Interviewer: What surface does this antibody Fv cover on its target, a TipAS antibiotic-recognition domain-containing protein from Actinomycetota?

The target is: MNLTPEERAEIFGDHDPEQYADEARERWGDTDAYRESQRRAASYTKQDWRRIQEEATEITEGLAALLRAGVPADSAEATALAERHREHISRWFYECSPEFHRCLADTYVSDPRFTATYDQTAPGLARYVHDAIKAVPAAS

The starting binder is: VH: QVQLVQSGAEVKKPGASVKVSCKAFGYTSTDYVIHWVRQAPGQGLEWVGWIRFEKGWTNYAQKFQGRVTMTRDTSISTAYMELSRLRSDDTAVYYCARADLYKRPQIIWGQGTMVTVSS VL: DIQMTQSPSSVSASVGDRVTIACRASESISIALNWYQQRPGKAPQLLIYAASRPPSGVPSRFSGSGSGTDFTLTINSLQPEDFATYYCQQVYTSPSTFGGGTKLEIK

Structure prediction before any mutation:
């Protein structure tokens, strides 16, 4: 990420991904997805990062709103947002297949740091996101 | 059937604090949110914040940030809302409302607690 | 914060009438809207969630519609127990906010 600490605070607030950079490299540094993500991220401007963050927030807040409203995770509304979440990753970071996306969903409920991050937005959101991703129809 | 029973009416002077309790009775899931909502006499509803009962995590409306504290005691199934530095426009009925995280669409309300702030 | 504007602020109607109450959000809230009924001296009760979905036990004469910014609660064939105040609430983002209420009075 090619941003100053001040620029990161402006764009991400308390959700600055640089706070996890060392761990991400340690845990996923040997994966093709990590390498592709780093290659793409090296080229993004401040405006690109603002757009990435705004898009991610829109998707997450949309899922939180459905959770708060009592809409089932397997609903058309929730699964459409889960698909937009997969498309967001593919657009900005690496080609995220539906199969890989379902594997990522497991980390949201098994890793306390991802669970806490989602659940600060809305209680129970990590499980809701997991369930919505799992409910996206498999590719025919 | 779950019921929420709130503590009794309170009369306070400006500058004091009040702590309202909300006790749950009946069998309940372990993962739910208690919302606090207030209603000034003759006025509409105003959201104050929530507490996630099991974890103790909170979220407050900006208007109350710095004056409200929400807590809970899991051993007695009770949530609390404390509002400090009271002023006359804090006079309202304070409701607790329970929403289960994964069971929709049931919301269970307490009976309300009248808090009167007068000099 | 998202402002919720309800109209009308009050309405007089007779048993058997059809009443429509509007709620408008200052920005899109998708379908994240609840409707509540509050009888005098009582706590609010959930009437509609997710803009259009009735919880178990709510009579079929109550229906909700809308998405985005414009929402409607409709009560078909009013009953004596329906004379109450109705509130909308956005649950899209924090802080959650309520409309100003609509008082439904007997004519």
């Amino acid at each position: 990420m090619n941003l100053t600490p001040e620029e990161r605070a402006e764009i991400f607030g308390d959700h600055d991904p640089e706070q996890y950079a060392d761990e991400a490299r340690e845990r996923w540094g040997d994966t093709d997805a990590y390498r592709e993500s780093q290659r793409r991220a090296a080229s993004y401007t401040k405006q690109d990062w603002r757009r990435i963050q705004e898009e991610a927030t829109e998707i997450t807040e949309g899922l939180a709103a459905l959770l708060r409203a009592g809409v089932p995770a397997d609903s058309a509304e929730a699964t459409a947002l889960a698909e937009r979440h997969r498309e967001h990753i593919s657009r900005w970071f690496y080609e995220c297949s539906p199969e890989f996306h379902r594997c990522l969903a497991d980390t949201y409920v098994s890793d306390p740091r991802f669970t806490a991050t989602y659940d600060q937005t809305a209680p129970g959101l990590a499980r809701y996101v997991h369930d919505a991703i799992k409910a996206v129809p498999a590719a025919s | 059937q779950v019921q929420l029973v709130q503590s009794g009416a309170e009369v306070k002077k400006p500058g004091a604090s009040v702590k309202v309790s909300c006790k749950a009775f009946g069998y309940t899931s372990t993962d739910y949110v208690i919302h606090w909502v207030r209603q000034a006499p003759g006025q509409g509803l105003e959201w104050v914040g929530w507490i996630r009962f099991e974890k103790g995590w909170t979220n407050y409306a900006q208007k109350f940030q710095g004056r409200v504290t929400m807590t809970r005691d899991t051993s007695i199934s009770t949530a609390y809302m404390e509002l400090s530095r009271l002023r006359s426009d804090d006079t309202a009925v304070y409701y607790c409302a329970r929403a289960d995280l994964y069971k929709r669409p049931q919301i269970i309300w307490g009976q309300g607690t009248m808090v009167t702030v007068s000099s | 914060d998202i402002q919720m504007t309800q109209s009308p602020s009050s309405v007089s109607a007779s048993v058997g009438d059809r009443v429509t109450i509007a709620c408008r959000a200052s920005e899109s809230i998708s379908i994240a809207l609840n409707w509540y009924q509050q009888r005098p001296g009582k706590a609010p009760q959930l009437l509609i969630y997710a803009a259009s979905r009735p919880p178990s036990g709510v009579p079929s004469r109550f229906s909700g519609s809308g998405s985005g910014t414009d929402f409607t609660l409709t009560i078909n064939s009013l009953q004596p127990e329906d004379f109450a105040t109705y509130y909308c609430q956005q649950v899209y983002t924090s802080p959650s906010t309520f409309g100003g209420g609509t008082k439904l009075e007997i004519k």

Designer: It covers two stretches of helix and loop, around target A65 to V71 and A116 to R127. Binder residues are marked HC or LC for heavy or light chain, numbered sequentially along each. Every structure and change in binding here is computed, not measured. Each variant is compared with the reference, the best design so far.

Interviewer: Could HC R52D give the binder a tighter hold?

Designer: Yes, a tighter predicted hold, making this the reference. Both residues touch target P123. The arginine's salt bridge to target D119 disappears, but HC K55 forms one instead and HC W57 reaches target Q120. The shorter side chain may let its neighbours settle better.

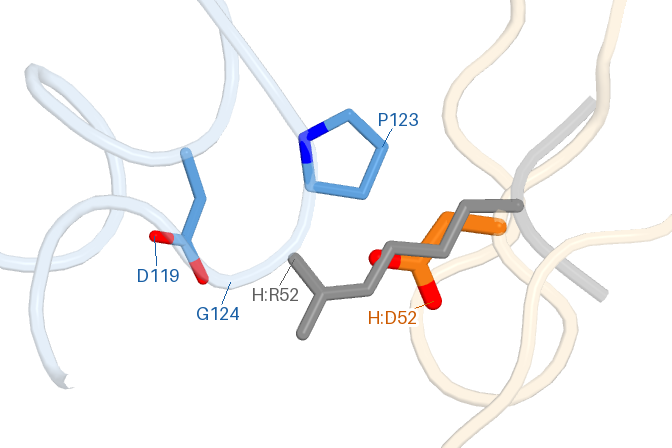
HC R52D is shown with the old side chain gray, the new one orange, and target D119, P123 and G124 blue. Throughout, dashed lines are the polar contacts of just the one model drawn; the discussion ignores those that don't recur across predictions.

Interviewer: True or false: HC W50M with HC D52E would boost affinity.

Designer: False; predicted affinity falls sharply. Both original residues rest against target P123, but the variant cannot be placed reliably, and neither mutation can be blamed alone.

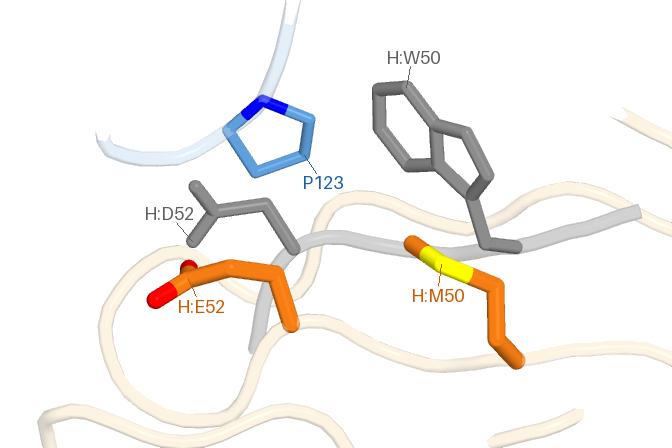
HC W50M and HC D52E appear with target P123.

Interviewer: Is HC Y102I affinity-enhancing, affinity-reducing or neutral?

Designer: Strongly affinity-reducing, by prediction. Tyrosine lies against target G124 and R127, while isoleucine yields no dependable arrangement. A flat ring probably suits that surface better than a branched side chain.

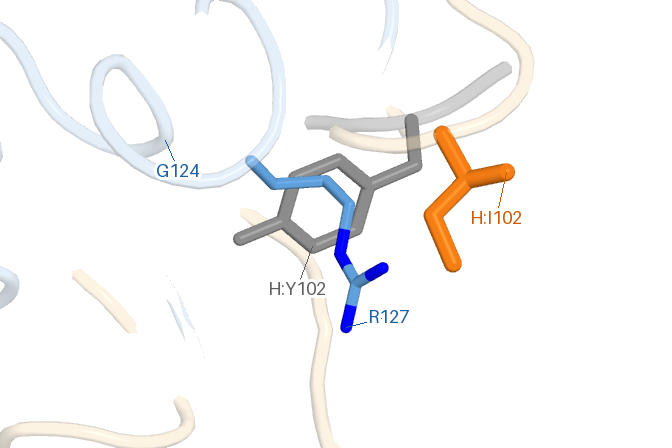
HC Y102I appears with target G124 and R127.

Interviewer: Could HC P105Y tighten the hold?

Designer: Yes, the modelled hold tightens, and the mutation is kept. Tyrosine touches target G70 as proline does, but neighbouring HC R104 now meets target L67 and R68 and hydrogen-bonds to the target P123 backbone. Replacing proline may let the loop reposition.

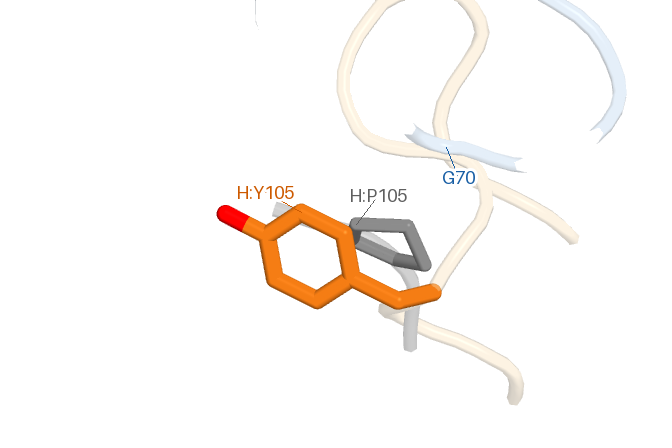
HC P105Y is shown beside target G70.

Interviewer: True or false: LC Y92V would raise affinity.

Designer: False; computed affinity drops. Tyrosine covers target A65 and has a backbone hydrogen bond with target R68, which valine only grazes. HC R104 and LC V91 also lose that arginine, suggesting tyrosine supports the surrounding patch.

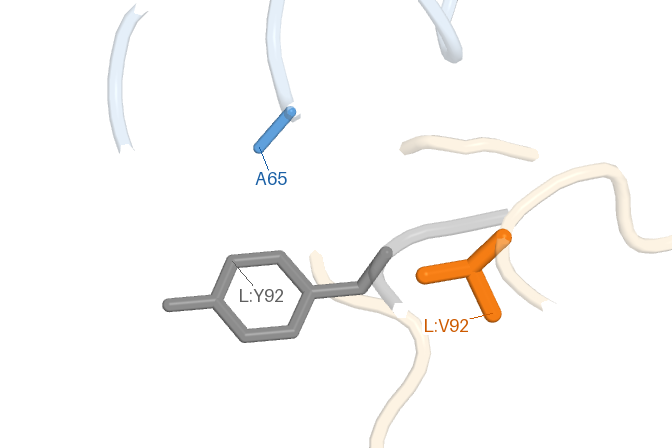
LC Y92V appears with target A65.

Interviewer: How would you classify HC K55Y with HC R104P?

Designer: Affinity-enhancing in the model, so both join the reference. HC 55 has no lasting contact in the previous reference or this variant. At HC 104, proline keeps target R68 and adds G70, giving up target L67 and the hydrogen bond. It may stiffen the loop usefully, though the mutations' effects cannot be separated.

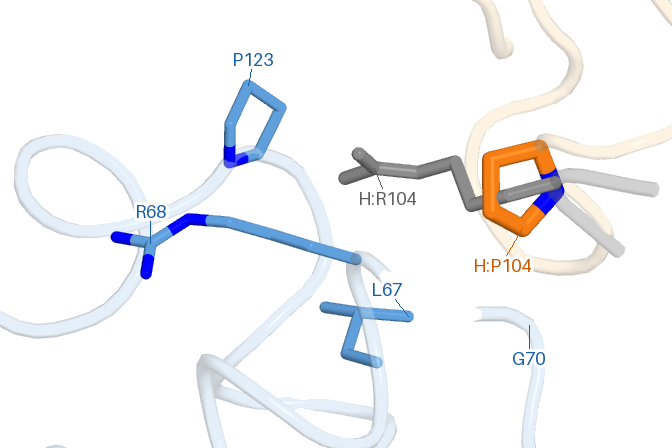
HC R104P is drawn with target L67, R68, G70 and P123.

Interviewer: Could HC D52V strengthen the grip?

Designer: No, the predicted grip loosens. Aspartate sits near target D119, another negative charge, while valine rests on target P123, which looks favorable. HC W57 does lose target Q120, but the contacts don't fully explain the result.

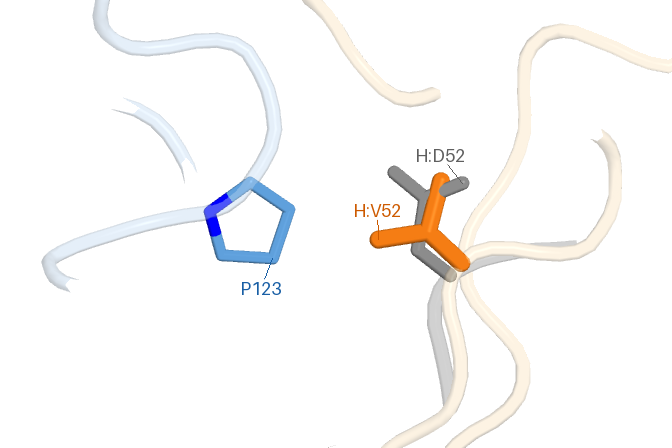
HC D52V is shown beside target P123.

Interviewer: True or false: HC L101F would boost affinity.

Designer: False; expected affinity goes down. Both side chains meet target P123 and G124, so the contacts offer no explanation. The larger ring may fit this loop less comfortably.

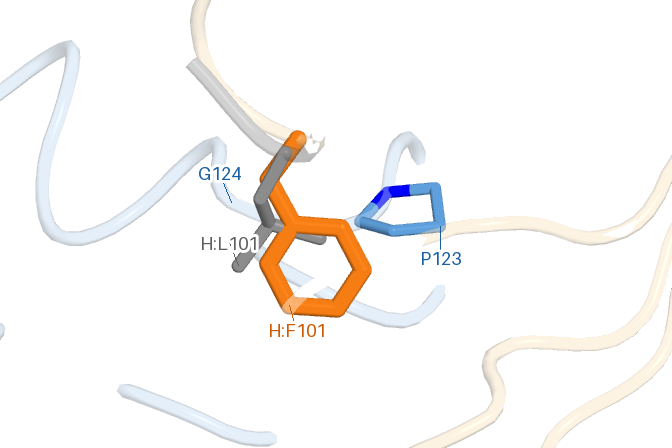
HC L101F appears with target P123 and G124.

Interviewer: Which class does HC W50L fall into?

Designer: Neutral, by prediction, so the reference stands. Tryptophan spans target Q120 and P123, whereas leucine just brushes the latter. LC V91 picks up target A69, possibly compensating.

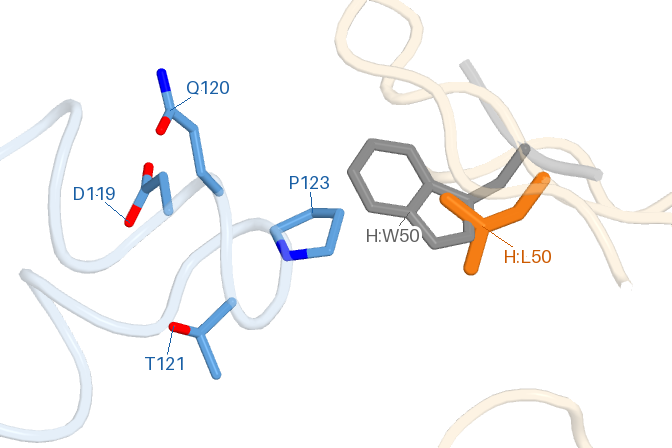
HC W50L is drawn with target D119, Q120, T121 and P123.

Interviewer: Could HC V33L give a tighter hold?

Designer: No, the modelled hold stays similar, and valine remains. Either nonpolar side chain reaches target P123. Elsewhere, HC W57 trades target A116 and Q120 for P123, among shifts that seem to balance out.

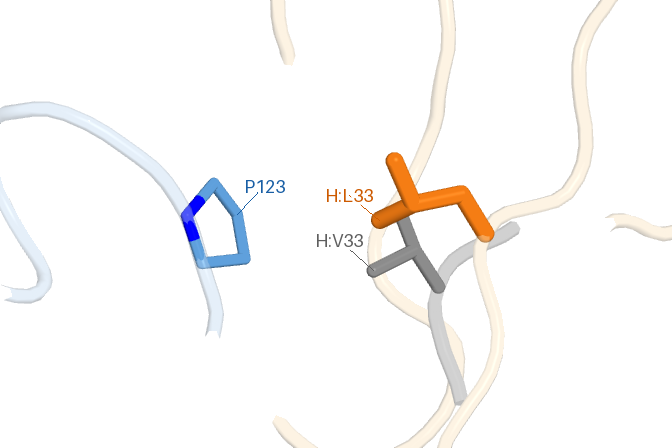
HC V33L is shown beside target P123.

Interviewer: True or false: LC Y92D would increase affinity.

Designer: False; predicted affinity declines. Aspartate preserves both the target A65 contact and the backbone hydrogen bond with target R68. Since valine also falls short, tyrosine's broad ring probably matters in itself.

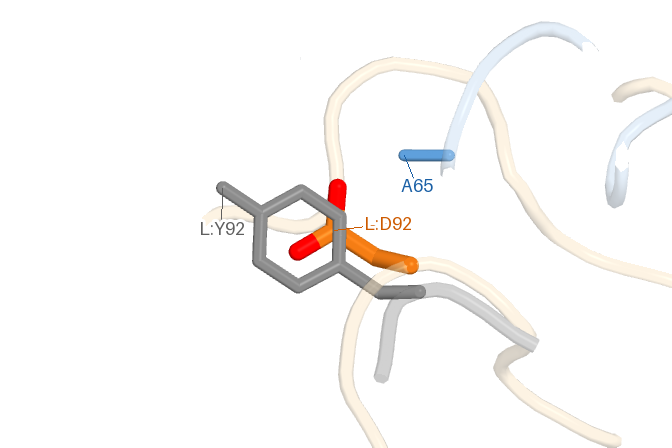
LC Y92D appears with target A65.

Interviewer: Is HC W57Q enhancing, reducing or neutral?

Designer: Affinity-reducing, as computed. Tryptophan stretches across target A116, D119 and Q120, while glutamine only skims target D119 and P123. HC V33 loses its contact too. A slim polar side chain seems unable to replace the ring along this helix.

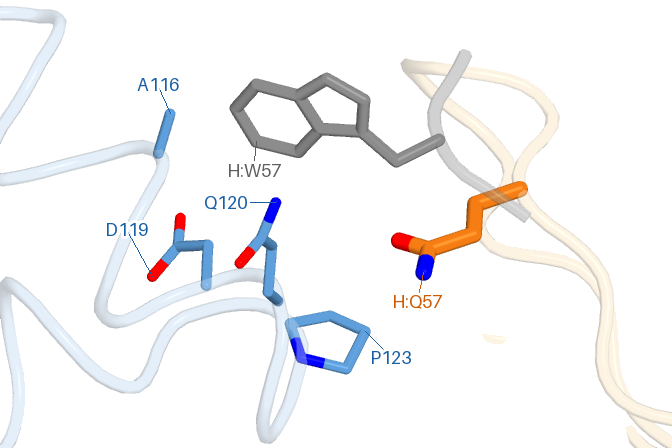
HC W57Q is drawn with target A116, D119, Q120 and P123.

Interviewer: Could LC A32M make the binder hold tighter?

Designer: No, the predicted hold is far looser. Alanine hardly reaches target A65 and A69, while methionine presses on both and on target L66. The added contacts don't explain the loss, though the bulk may crowd the helix.

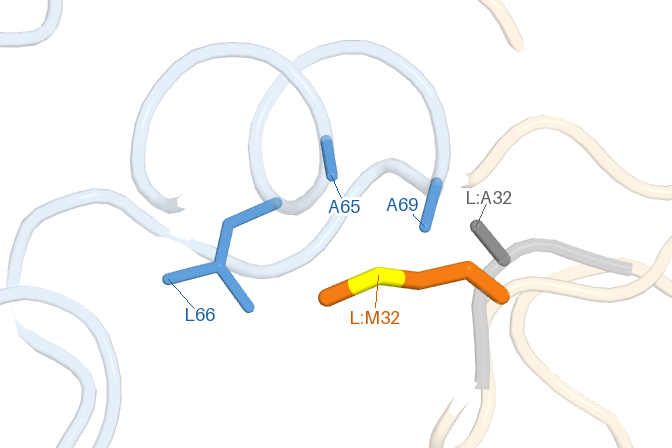
LC A32M appears with target A65, L66 and A69.

Interviewer: True or false: LC I31M would boost affinity.

Designer: False; modelled affinity stays level, so isoleucine stays. Methionine retains the contact with target V71 and extends to target E77, where a nonpolar tip presumably gains little.

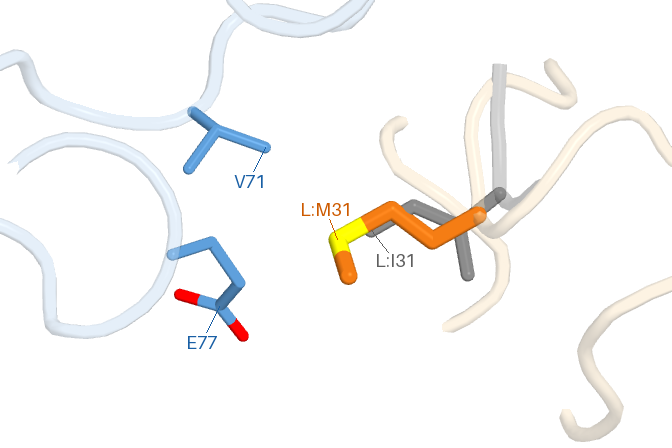
LC I31M is shown beside target V71 and E77.

Interviewer: How would you classify HC P104N?

Designer: Strongly affinity-reducing in the prediction. Proline sits against target R68 and G70, but asparagine finds no stable partner. HC L101 leaves target P123 and G124, and HC Y102 shifts toward target Y128 and D131. New hydrogen bonds don't make up the loss, suggesting proline helps keep the loop in position.

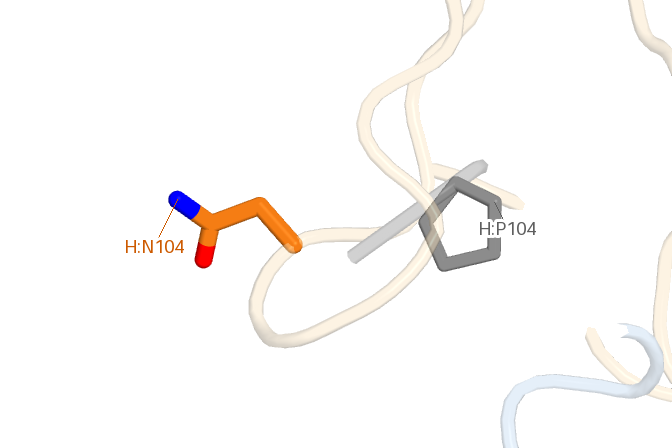
HC P104N is shown with the old binder laid onto the new pose.

Interviewer: Which design ranks highest overall?

Designer: The one carrying HC R52D, K55Y, R104P and P105Y. It is predicted to bind far better than the start, with a confidently modelled interface.

Its sequence is: VH: QVQLVQSGAEVKKPGASVKVSCKAFGYTSTDYVIHWVRQAPGQGLEWVGWIDFEYGWTNYAQKFQGRVTMTRDTSISTAYMELSRLRSDDTAVYYCARADLYKPYQIIWGQGTMVTVSS VL: DIQMTQSPSSVSASVGDRVTIACRASESISIALNWYQQRPGKAPQLLIYAASRPPSGVPSRFSGSGSGTDFTLTINSLQPEDFATYYCQQVYTSPSTFGGGTKLEIK

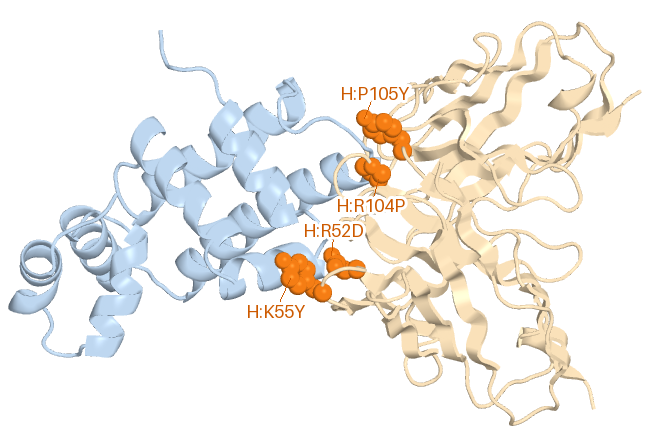
The whole complex shows the target pale blue, the binder pale orange, and side chains differing from the start as orange spheres.

Interviewer: What does this target want from a binder?

Designer: The predictions favor aromatic rings on both stretches: HC W57 along target A116 to Q120, HC Y102 against target G124 and R127, LC Y92 on target A65, and HC Y105 at target G70. They favor proline at HC 104, which arrives alongside HC Y55, and aspartate at HC 52 despite the nearby negative charge.

Around target P123, nonpolar side chains suit HC 33, 50 and 101, with leucine tolerated at the first two and preferred to phenylalanine at the third. LC 31 accepts isoleucine or methionine. The predictions argue against bulk at LC 32, asparagine at HC 104, and removing the rings at HC 57, HC 102 or LC 92.